# Mutations in a nanobody designed against a sensory transduction regulator

The target was a sensory transduction regulator from Pseudonocardiaceae.

Target sequence: MNTEAADTAELLSRAREALETYLEVHVDDDGALTFSHNGVPCVIQSTQLAEGLTVLSLTCVVGWDLPDDPAFAAKAAERAGQGLFGTLGVQHAERGLDLTLRYAFPAQGLEISALGTLLMLVVSTASQLRAELT

Starting nanobody, numbered sequentially along the chain: QVQLVESGGGLVQPGGSLRLSCAASGFTFSELDMNWYRQVPGQGLEWVTSIFPQGLTLYADSVKGRFTVSRDNPKSTVSLQMNSLKPEDTGVYYCMALVQSPPLSIHWGQGTQVTVSS

The two are predicted to dock like this:
């Protein structure tokens, strides 16, 4: 019996239910959830860290093809230091800088309303960061 | 090393109150997601409440209005005030810290027993 696969599938199903109150969610072939909010593409994946402890990982692409400019990188770093729901990352890509917000949390046992609140807080943070930094 | 230590459990009558405390060390505490879970005999772990660095608090429906979570960042402690206790609240209460830094990690205390009974 593969309890990990059942736990991750159950958690993703609950996350989908929680998010569909707010936005349209798609399910990829591997079970990951994808959606977009205010122009920010987002992905939710699930991973078991320990027996009975399954986490959701949310990645929001805040911006892409951004100027490779030290002033911008400094601004992004300063904003990250002010405390966010999530970890703001800056990555070099072919056409400039990509900006991502990542957050992971143990979602097993959270009620649908609590799960929705937390997910939407992160998604809204990502949308605000996009407005602020791009 | 990272440590979480719970205290404040005990035996209390229905309708009574207890205050649990969780002391953290070996972390940058002000940036942690802090959580309380409980284990009821014969059942798995049940999420009770969470408190986040930005001040957001979340509660399970079964404890809303009766339990209040708080944190004291200078003292690296999180507290759980439990009022109007019911027999259904009996269990071992665990403090849990989630560290977002790669790699993601979850840290548990050893638990404190709460027994609500006449």
């Amino acid at each position: 019996m593969n309890t990990e696969a059942a736990d991750t599938a159950e958690l993703l199903s609950r996350a989908r239910e929680a998010l569909e109150t707010y936005l349209e969610v798609h399910v990829d072939d591997d079970g990951a959830l994808t959606f977009s909010h205010n122009g920010v593409p987002c992905v939710i994946q699930s991973t078991q860290l320990a027996e009975g402890l399954t986490v959701l990982s949310l990645t929001c692409v805040v911006g892409w093809d951004l100027p490779d400019d030290p002033a911008f990188a400094a601004k992004a770093a300063e904003r990250a230091g002010q405390g966010l729901f999530g970890t703001l990352g800056v990555q070099h890509a072919e056409r400039g800088l990509d900006l991502t917000l990542r957050y992971a949390f143990p979602a097993q046992g959270l009620e649908i309303s609590a799960l929705g609140t937390l997910l939407m807080l992160v998604v809204s943070t990502a949308s605000q960061l996009r407005a602020e930094l791009t | 090393q990272v440590q979480l230590v719970e205290s404040g459990g005990g035996l209390v009558q229905p309708g009574g109150s207890l205050r649990l405390s969780c002391a953290a060390s070996g972390f940058t505490f002000s940036e942690l997601d802090m959580n309380w879970y409980r284990q009821v005999p014969g059942q798995g772990l049940e999420w009770v409440t969470s408190i986040f660095p930005q001040g957001l608090t979340l509660y399970a429906d079964s404890v809303k209005g009766r339990f209040t979570v708080s944190r004291d960042n200078p003292k690296s402690t999180v507290s759980l005030q439990m009022n109007s206790l019911k027999p259904e609240d009996t269990g071992v209460y665990y403090c849990m810290a989630l560290v977002q830094s790669p790699p993601l990690s979850i840290h548990w205390g050893q638990g404190t027993q709460v027994t609500v009974s006449s």

All structures and effects on binding described here were computed rather than measured.

## L98T/L104R/I106V

The first variant changed three residues in the binder's CDR3 loop. Leu98 had rested against target Phe105, Leu104 against target Ala104, and Ile106 against target Leu49 and Leu53.

Predicted affinity fell, so the starting design remained the reference, meaning the best design so far. The variant could not be placed reliably on the target. Polar and charged side chains may have suited this nonpolar surface poorly, but the three effects could not be separated.

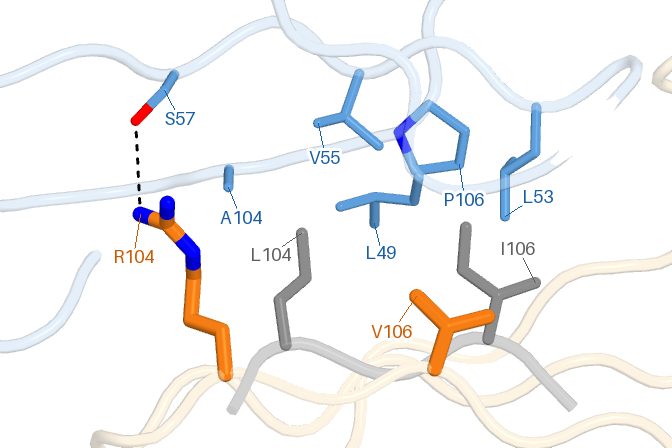
L104R/I106V near target Leu49, Leu53, Val55 and Ala104, with old side chains in gray, new ones in orange and target residues in blue. Here and below, any dashes link polar atoms that lie close in one sampled model; the text follows the consensus of the predictions, so the two can differ.

## D33P

Binder Asp33, in CDR1, formed a hydrogen bond with target Tyr103. With proline there, computed binding went down sharply, and the reference stood.

No dependable model of the complex emerged. Proline's side chain cannot form that bond, and its ring restricts the backbone, so either effect could have contributed.

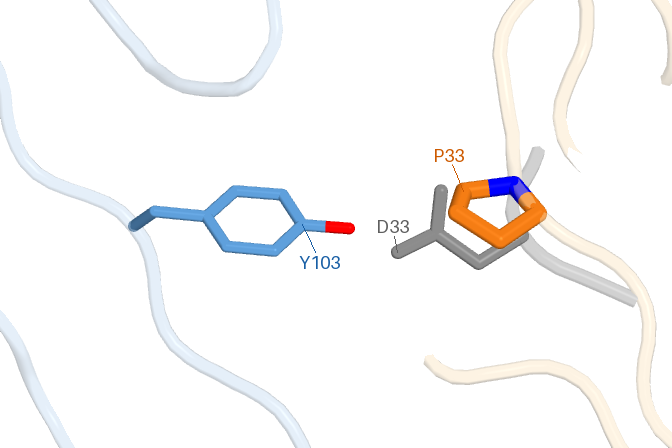
D33P beside target Tyr103, with the variant laid onto the earlier design's pose.

## P53I

Binder Pro53, in CDR2, had no consistent contact with the target and was mutated to isoleucine. Predicted affinity rose, and this variant became the reference.

Ile53 only grazed target Leu84, while binder Met96 gained a contact with target Leu53. So light a touch hardly explained the gain. Removing the proline may have let the loop settle differently.

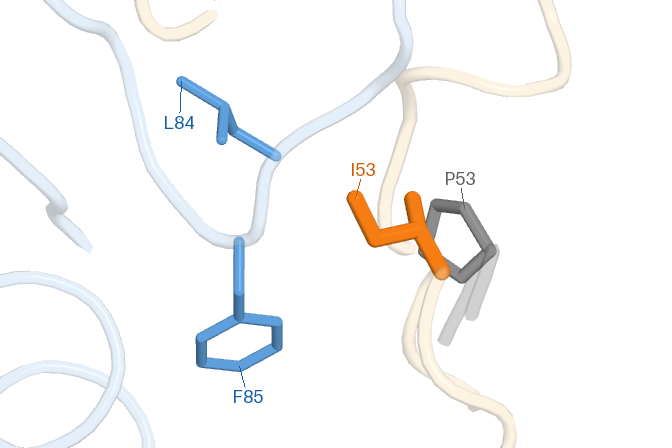
P53I with target Leu84 and Phe85.

## I106W

Tryptophan replaced binder Ile106, the CDR3 residue lying against target Leu49 and Leu53. The variant was inferior by the score and was set aside.

Trp106 met the same leucines and found no new partner. Its broad, rigid ring probably fitted them less well than a compact aliphatic side chain.

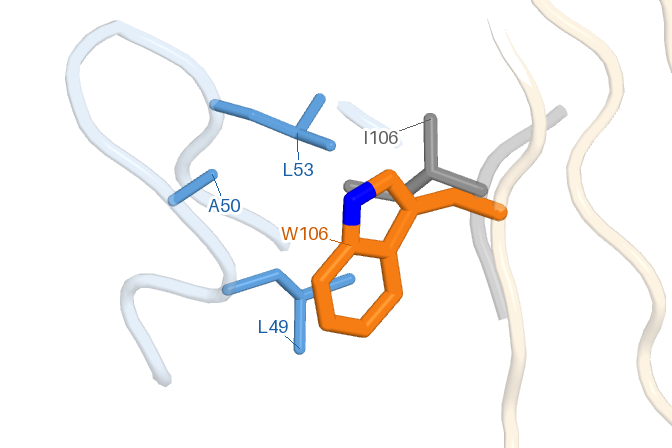
I106W with target Leu49, Ala50 and Leu53.

## L58I

In CDR2, binder Leu58 touched target Leu110 and the helix residues Ala114 and Leu118. Exchanging it for its isomer isoleucine was predicted to destabilize the complex, so leucine stayed.

Ile58 kept target Leu110 and Ala114 but lost Leu118. Moving the branch closer to the backbone apparently reduced the side chain's reach along the helix.

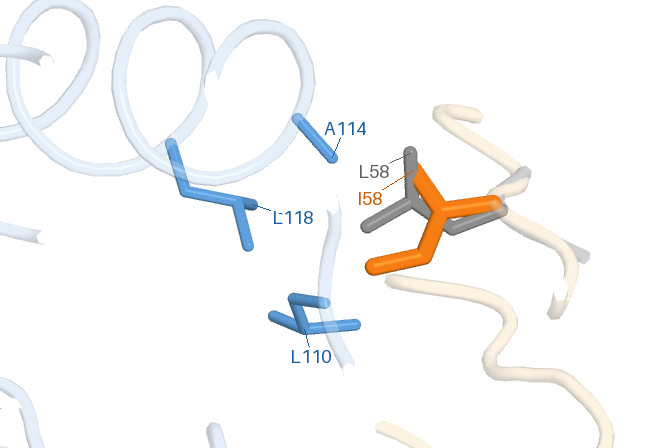
L58I with target Leu110, Ala114 and Leu118.

## L98G

This mutation removed the side chain of binder Leu98, which in the reference sat among target strand residues Val55, Ala104 and Phe105. The variant was far less likely to bind, by the model, and was dropped.

Its position on the target was uncertain. Glycine probably left a gap in the hydrophobic packing, and it may also have made CDR3 more flexible.

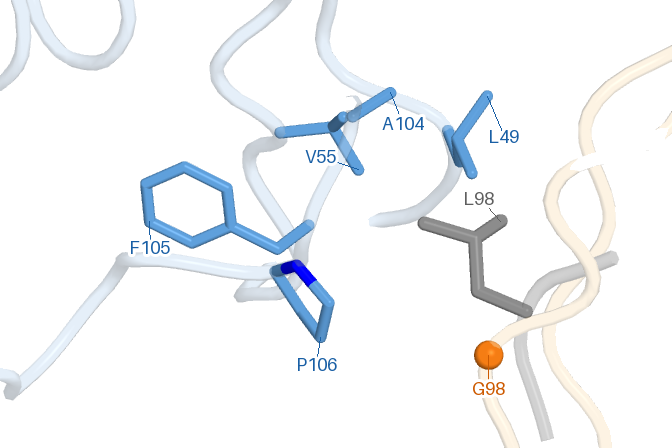
L98G with target Leu49, Val55, Ala104, Phe105 and Pro106.

## L104R

Binder Leu104, which contacted target Ala104, was again changed to arginine, this time alone. Predicted affinity fell steeply, and the reference was unchanged.

The complex could not be modelled with confidence. Holding a charged group against a nonpolar surface costs hydration, a plausible cause of the loss. This mutation could also have hurt the earlier triple variant, although that was built on a different reference.

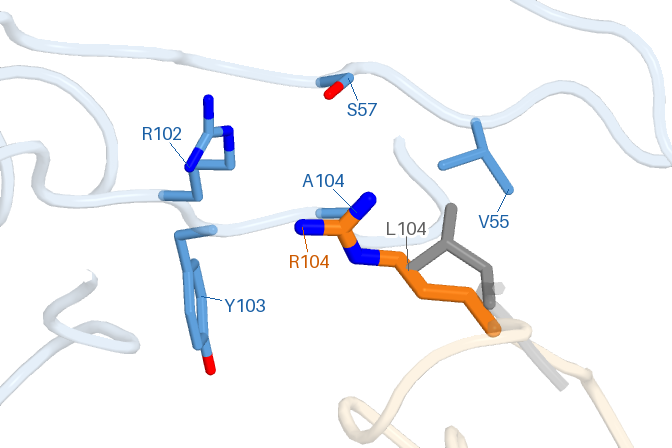
L104R with target Val55, Ser57, Arg102, Tyr103 and Ala104.

## F52K

The ring of binder Phe52, in CDR2, lay against target Phe85, Tyr103 and Leu118. Lysine in its place was predicted to destabilize the complex severely and was not kept.

No reliable binding arrangement was found. A flexible chain ending in a positive charge was presumably a poor substitute for a flat ring among aromatic and aliphatic neighbours.

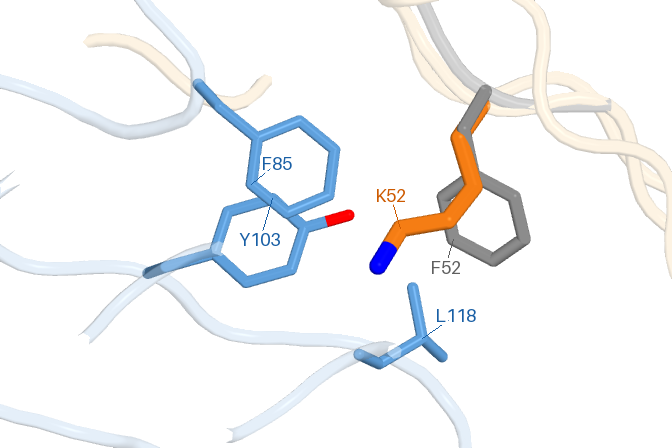
F52K near target Phe85, Tyr103 and Leu118, with the variant superimposed on the earlier design's pose.

## L98M

Methionine took the place of binder Leu98, next to target Val55, Ala104 and Phe105. Computed binding went down, and leucine was retained.

Met98 kept those partners and added target Pro106, while binder Leu56 gained target Phe85. The contacts therefore did not explain the loss. Leucine may have filled the space better, or paid less to be held still than the more flexible methionine.

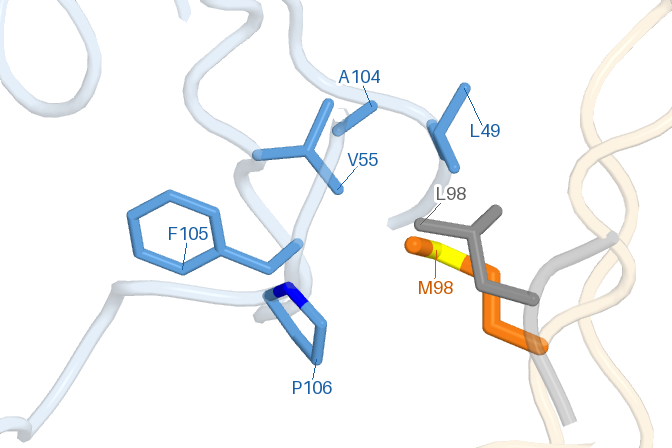
L98M with target Leu49, Val55, Ala104, Phe105 and Pro106.

## F52Y

This mutation added a hydroxyl to binder Phe52, the ring touching target Phe85, Tyr103 and Leu118. The variant was superior by the score, giving a new reference that carried F52Y/P53I.

Tyr52 stayed against target Phe85 and Leu118 but no longer touched Tyr103. No new hydrogen bond appeared, so the source of the gain was unclear. Taken with the lysine result, it suggested that this site preferred an aromatic ring and could accommodate a polar tip.

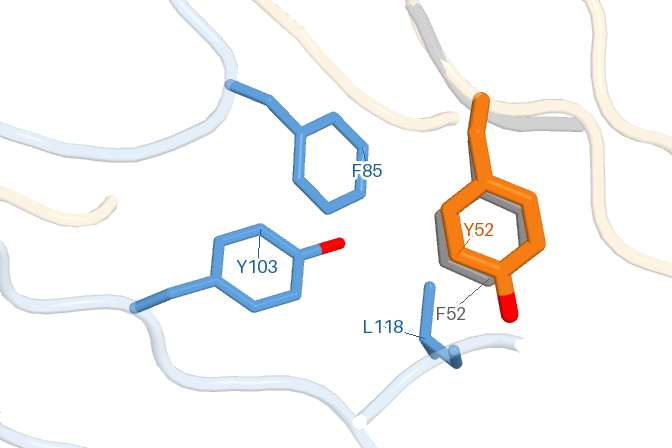
F52Y with target Phe85, Tyr103 and Leu118.

## Q100A

Binder Gln100, in CDR3, lay against target Tyr103 and Ala104 and hydrogen-bonded to the backbone of Ala104. When it was shortened to alanine, predicted affinity fell a long way, and glutamine stayed.

The model gave no trustworthy placement. A methyl group has neither glutamine's reach nor its amide, so the binder probably lost a polar anchor on the target strand along with some packing.

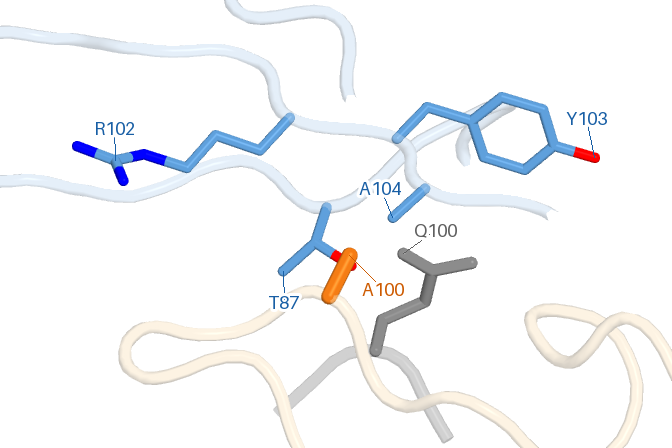
Q100A with target Thr87, Arg102, Tyr103 and Ala104.

## M96Y

At the base of CDR3, binder Met96 contacted target Leu53 and Pro106. The tyrosine variant was far inferior by the score and was discarded.

Tyr96 kept the same partners. Elsewhere, binder Leu56 gained target Phe85 as binder Ile53 lost it, and binder Asp61 came against target Glu111. These distant changes suggested that the stiff ring had shifted how the nanobody sat, possibly bringing like charges closer.

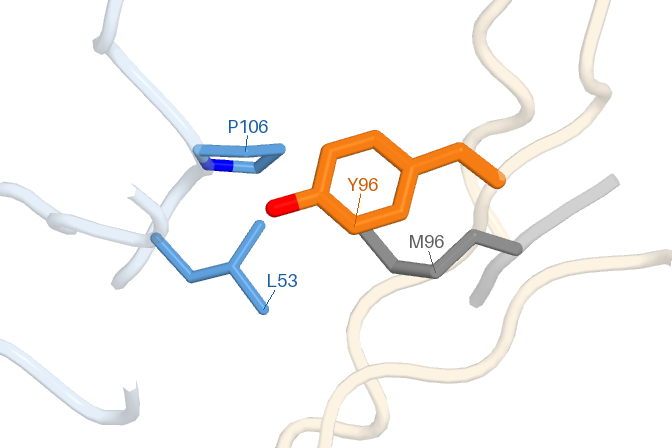
M96Y with target Leu53 and Pro106.

## L56T

Binder Leu56, a CDR2 residue resting on target Leu118, became threonine. Computed binding went down by a wide margin, and the reference held.

Thr56 merely brushed target Leu121. Binder Ile53 also lost target Phe85, and binder Leu98 lost target Phe105. The shorter, more polar side chain seemed to cover the hydrophobic helix face poorly, with effects extending beyond its own loop.

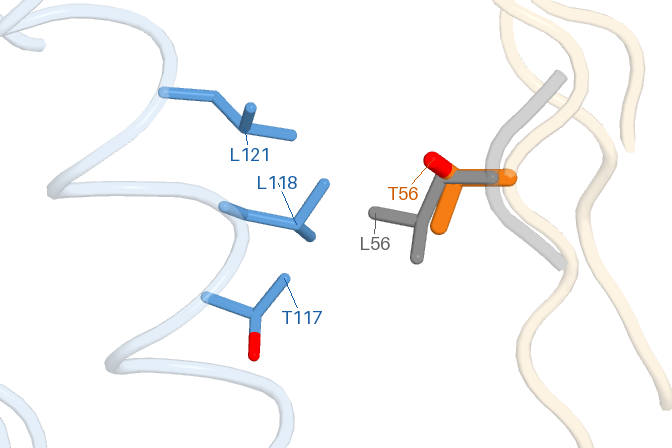
L56T with target Thr117, Leu118 and Leu121.

## L58F

Phenylalanine replaced binder Leu58, whose only steady partner in the current reference was target Ala114. The mutation was predicted to stabilize the complex and joined F52Y/P53I in the reference.

Phe58 spanned target Leu110, Ala114, Thr117 and Leu118. The larger ring probably covered helix surface that leucine reached inconsistently. This agreed with the isoleucine variant, in which reduced reach had accompanied a loss.

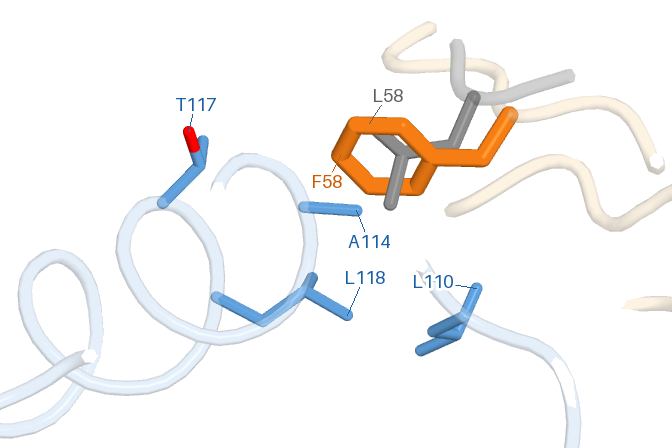
L58F with target Leu110, Ala114, Thr117 and Leu118.

## Q54F/S101G/I106V

Three binder residues changed together. Gln54 in CDR2 had touched target Phe85. In CDR3, Ser101 had no lasting target contact, and Ile106 lay against target Leu49 and Leu53. The variant was more likely to bind, by the model, and all three mutations entered the reference.

Phe54 kept target Phe85 and added Gly83, Gly101 had no regular partner, and Val106 retained the target leucines. Aromatic packing at position 54 or a more pliable CDR3 might have helped, but no mutation was tested alone, so none could take the credit.

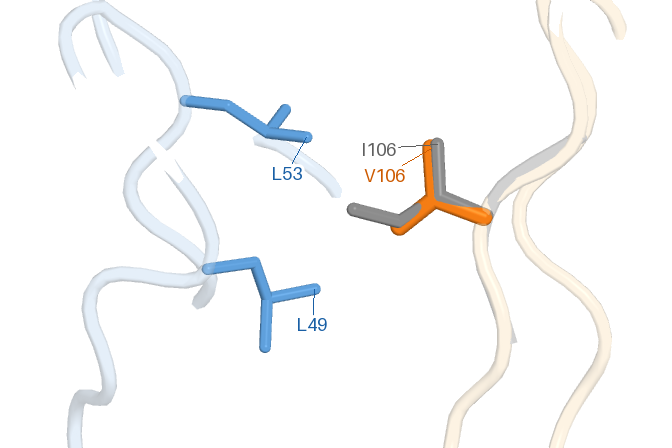
I106V with target Leu49 and Leu53.

## L56N

Binder Leu56 now made only glancing contact with target Thr117, Leu118 and Leu121. With asparagine substituted, predicted affinity fell, and leucine was kept.

Asn56 still skimmed target Thr117 and Leu121 but not Leu118. Binder Leu98 lost target Val55, and binder Gln100 lost its packing against target Tyr103. As with threonine, a polar residue here appeared to loosen the wider interface, even though leucine's own contacts were light.

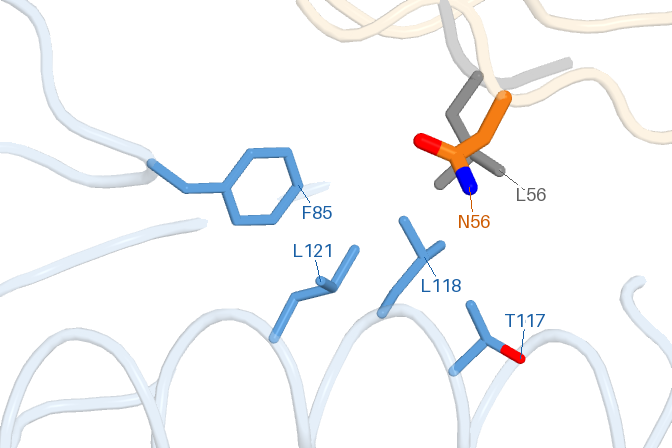
L56N with target Phe85, Thr117, Leu118 and Leu121.

## I53P

This mutation restored the original proline at binder position 53, where isoleucine now leaned on target Phe85. Computed binding went down, so Ile53 remained.

Pro53 also touched target Phe85, and binder Tyr52 gained target Tyr103, so lost contacts could not account for the result. Isoleucine had now been preferred in two backgrounds, perhaps because of its effect on the shape of CDR2.

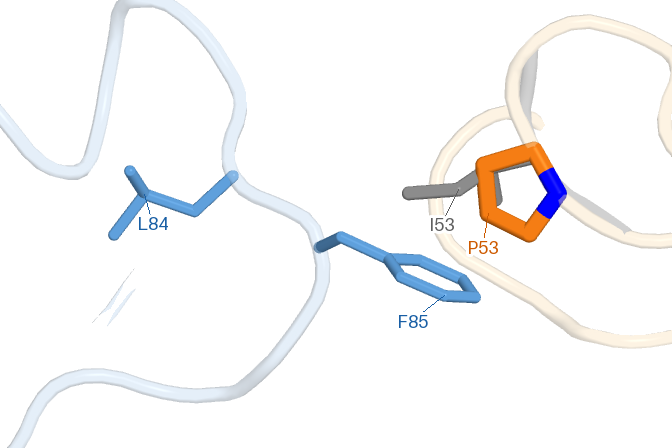
I53P with target Leu84 and Phe85.

## The final design: F52Y/P53I/Q54F/L58F/S101G/I106V

The best design overall was the last reference. It was far superior to the starting nanobody by the score, and its interface was predicted with confidence.

Final sequence: QVQLVESGGGLVQPGGSLRLSCAASGFTFSELDMNWYRQVPGQGLEWVTSIYIFGLTFYADSVKGRFTVSRDNPKSTVSLQMNSLKPEDTGVYYCMALVQGPPLSVHWGQGTQVTVSS

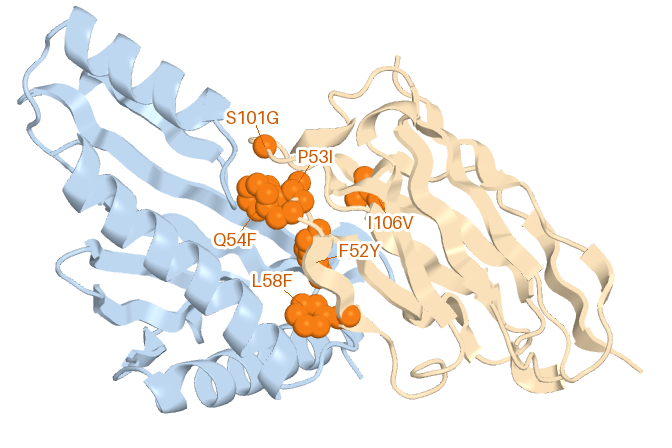
The whole final complex, with the target in pale blue, the binder in pale orange and side chains that differ from the start as orange spheres.

## What this target wanted from a binder

The predictions favored a largely hydrophobic interface with aromatic residues in CDR2. Binder Tyr52 lay against target Phe85 and Leu118, and binder Phe58 covered target Leu110 and the adjoining helix. Isoleucine was preferred to proline at binder position 53, and leucine to small polar residues at 56. Binder Phe54, beside target Phe85, was supported only as part of a combination.

In CDR3, the predictions favored medium or compact nonaromatic side chains: Met96, Leu98, Leu104 and isoleucine or valine at 106. Together these covered target Leu49, Leu53, Val55 and Ala104 through Pro106. Polar anchoring came from binder Asp33 to target Tyr103 and from binder Gln100 to the backbone of target Ala104. In the framework, binder Trp47 rested on target Gly109 and Leu110, and binder Lys64 formed a salt bridge with target Glu111, although neither position was varied.

The predictions argued against positive charge at binder positions 52 and 104, large rings at 96 and 106, glycine or methionine at 98, and removal of the hydrogen-bonding side chains at 33 and 100. Added bulk was favored where it reached more of the target helix, whereas extra contacts alone did not guarantee a rise in predicted affinity.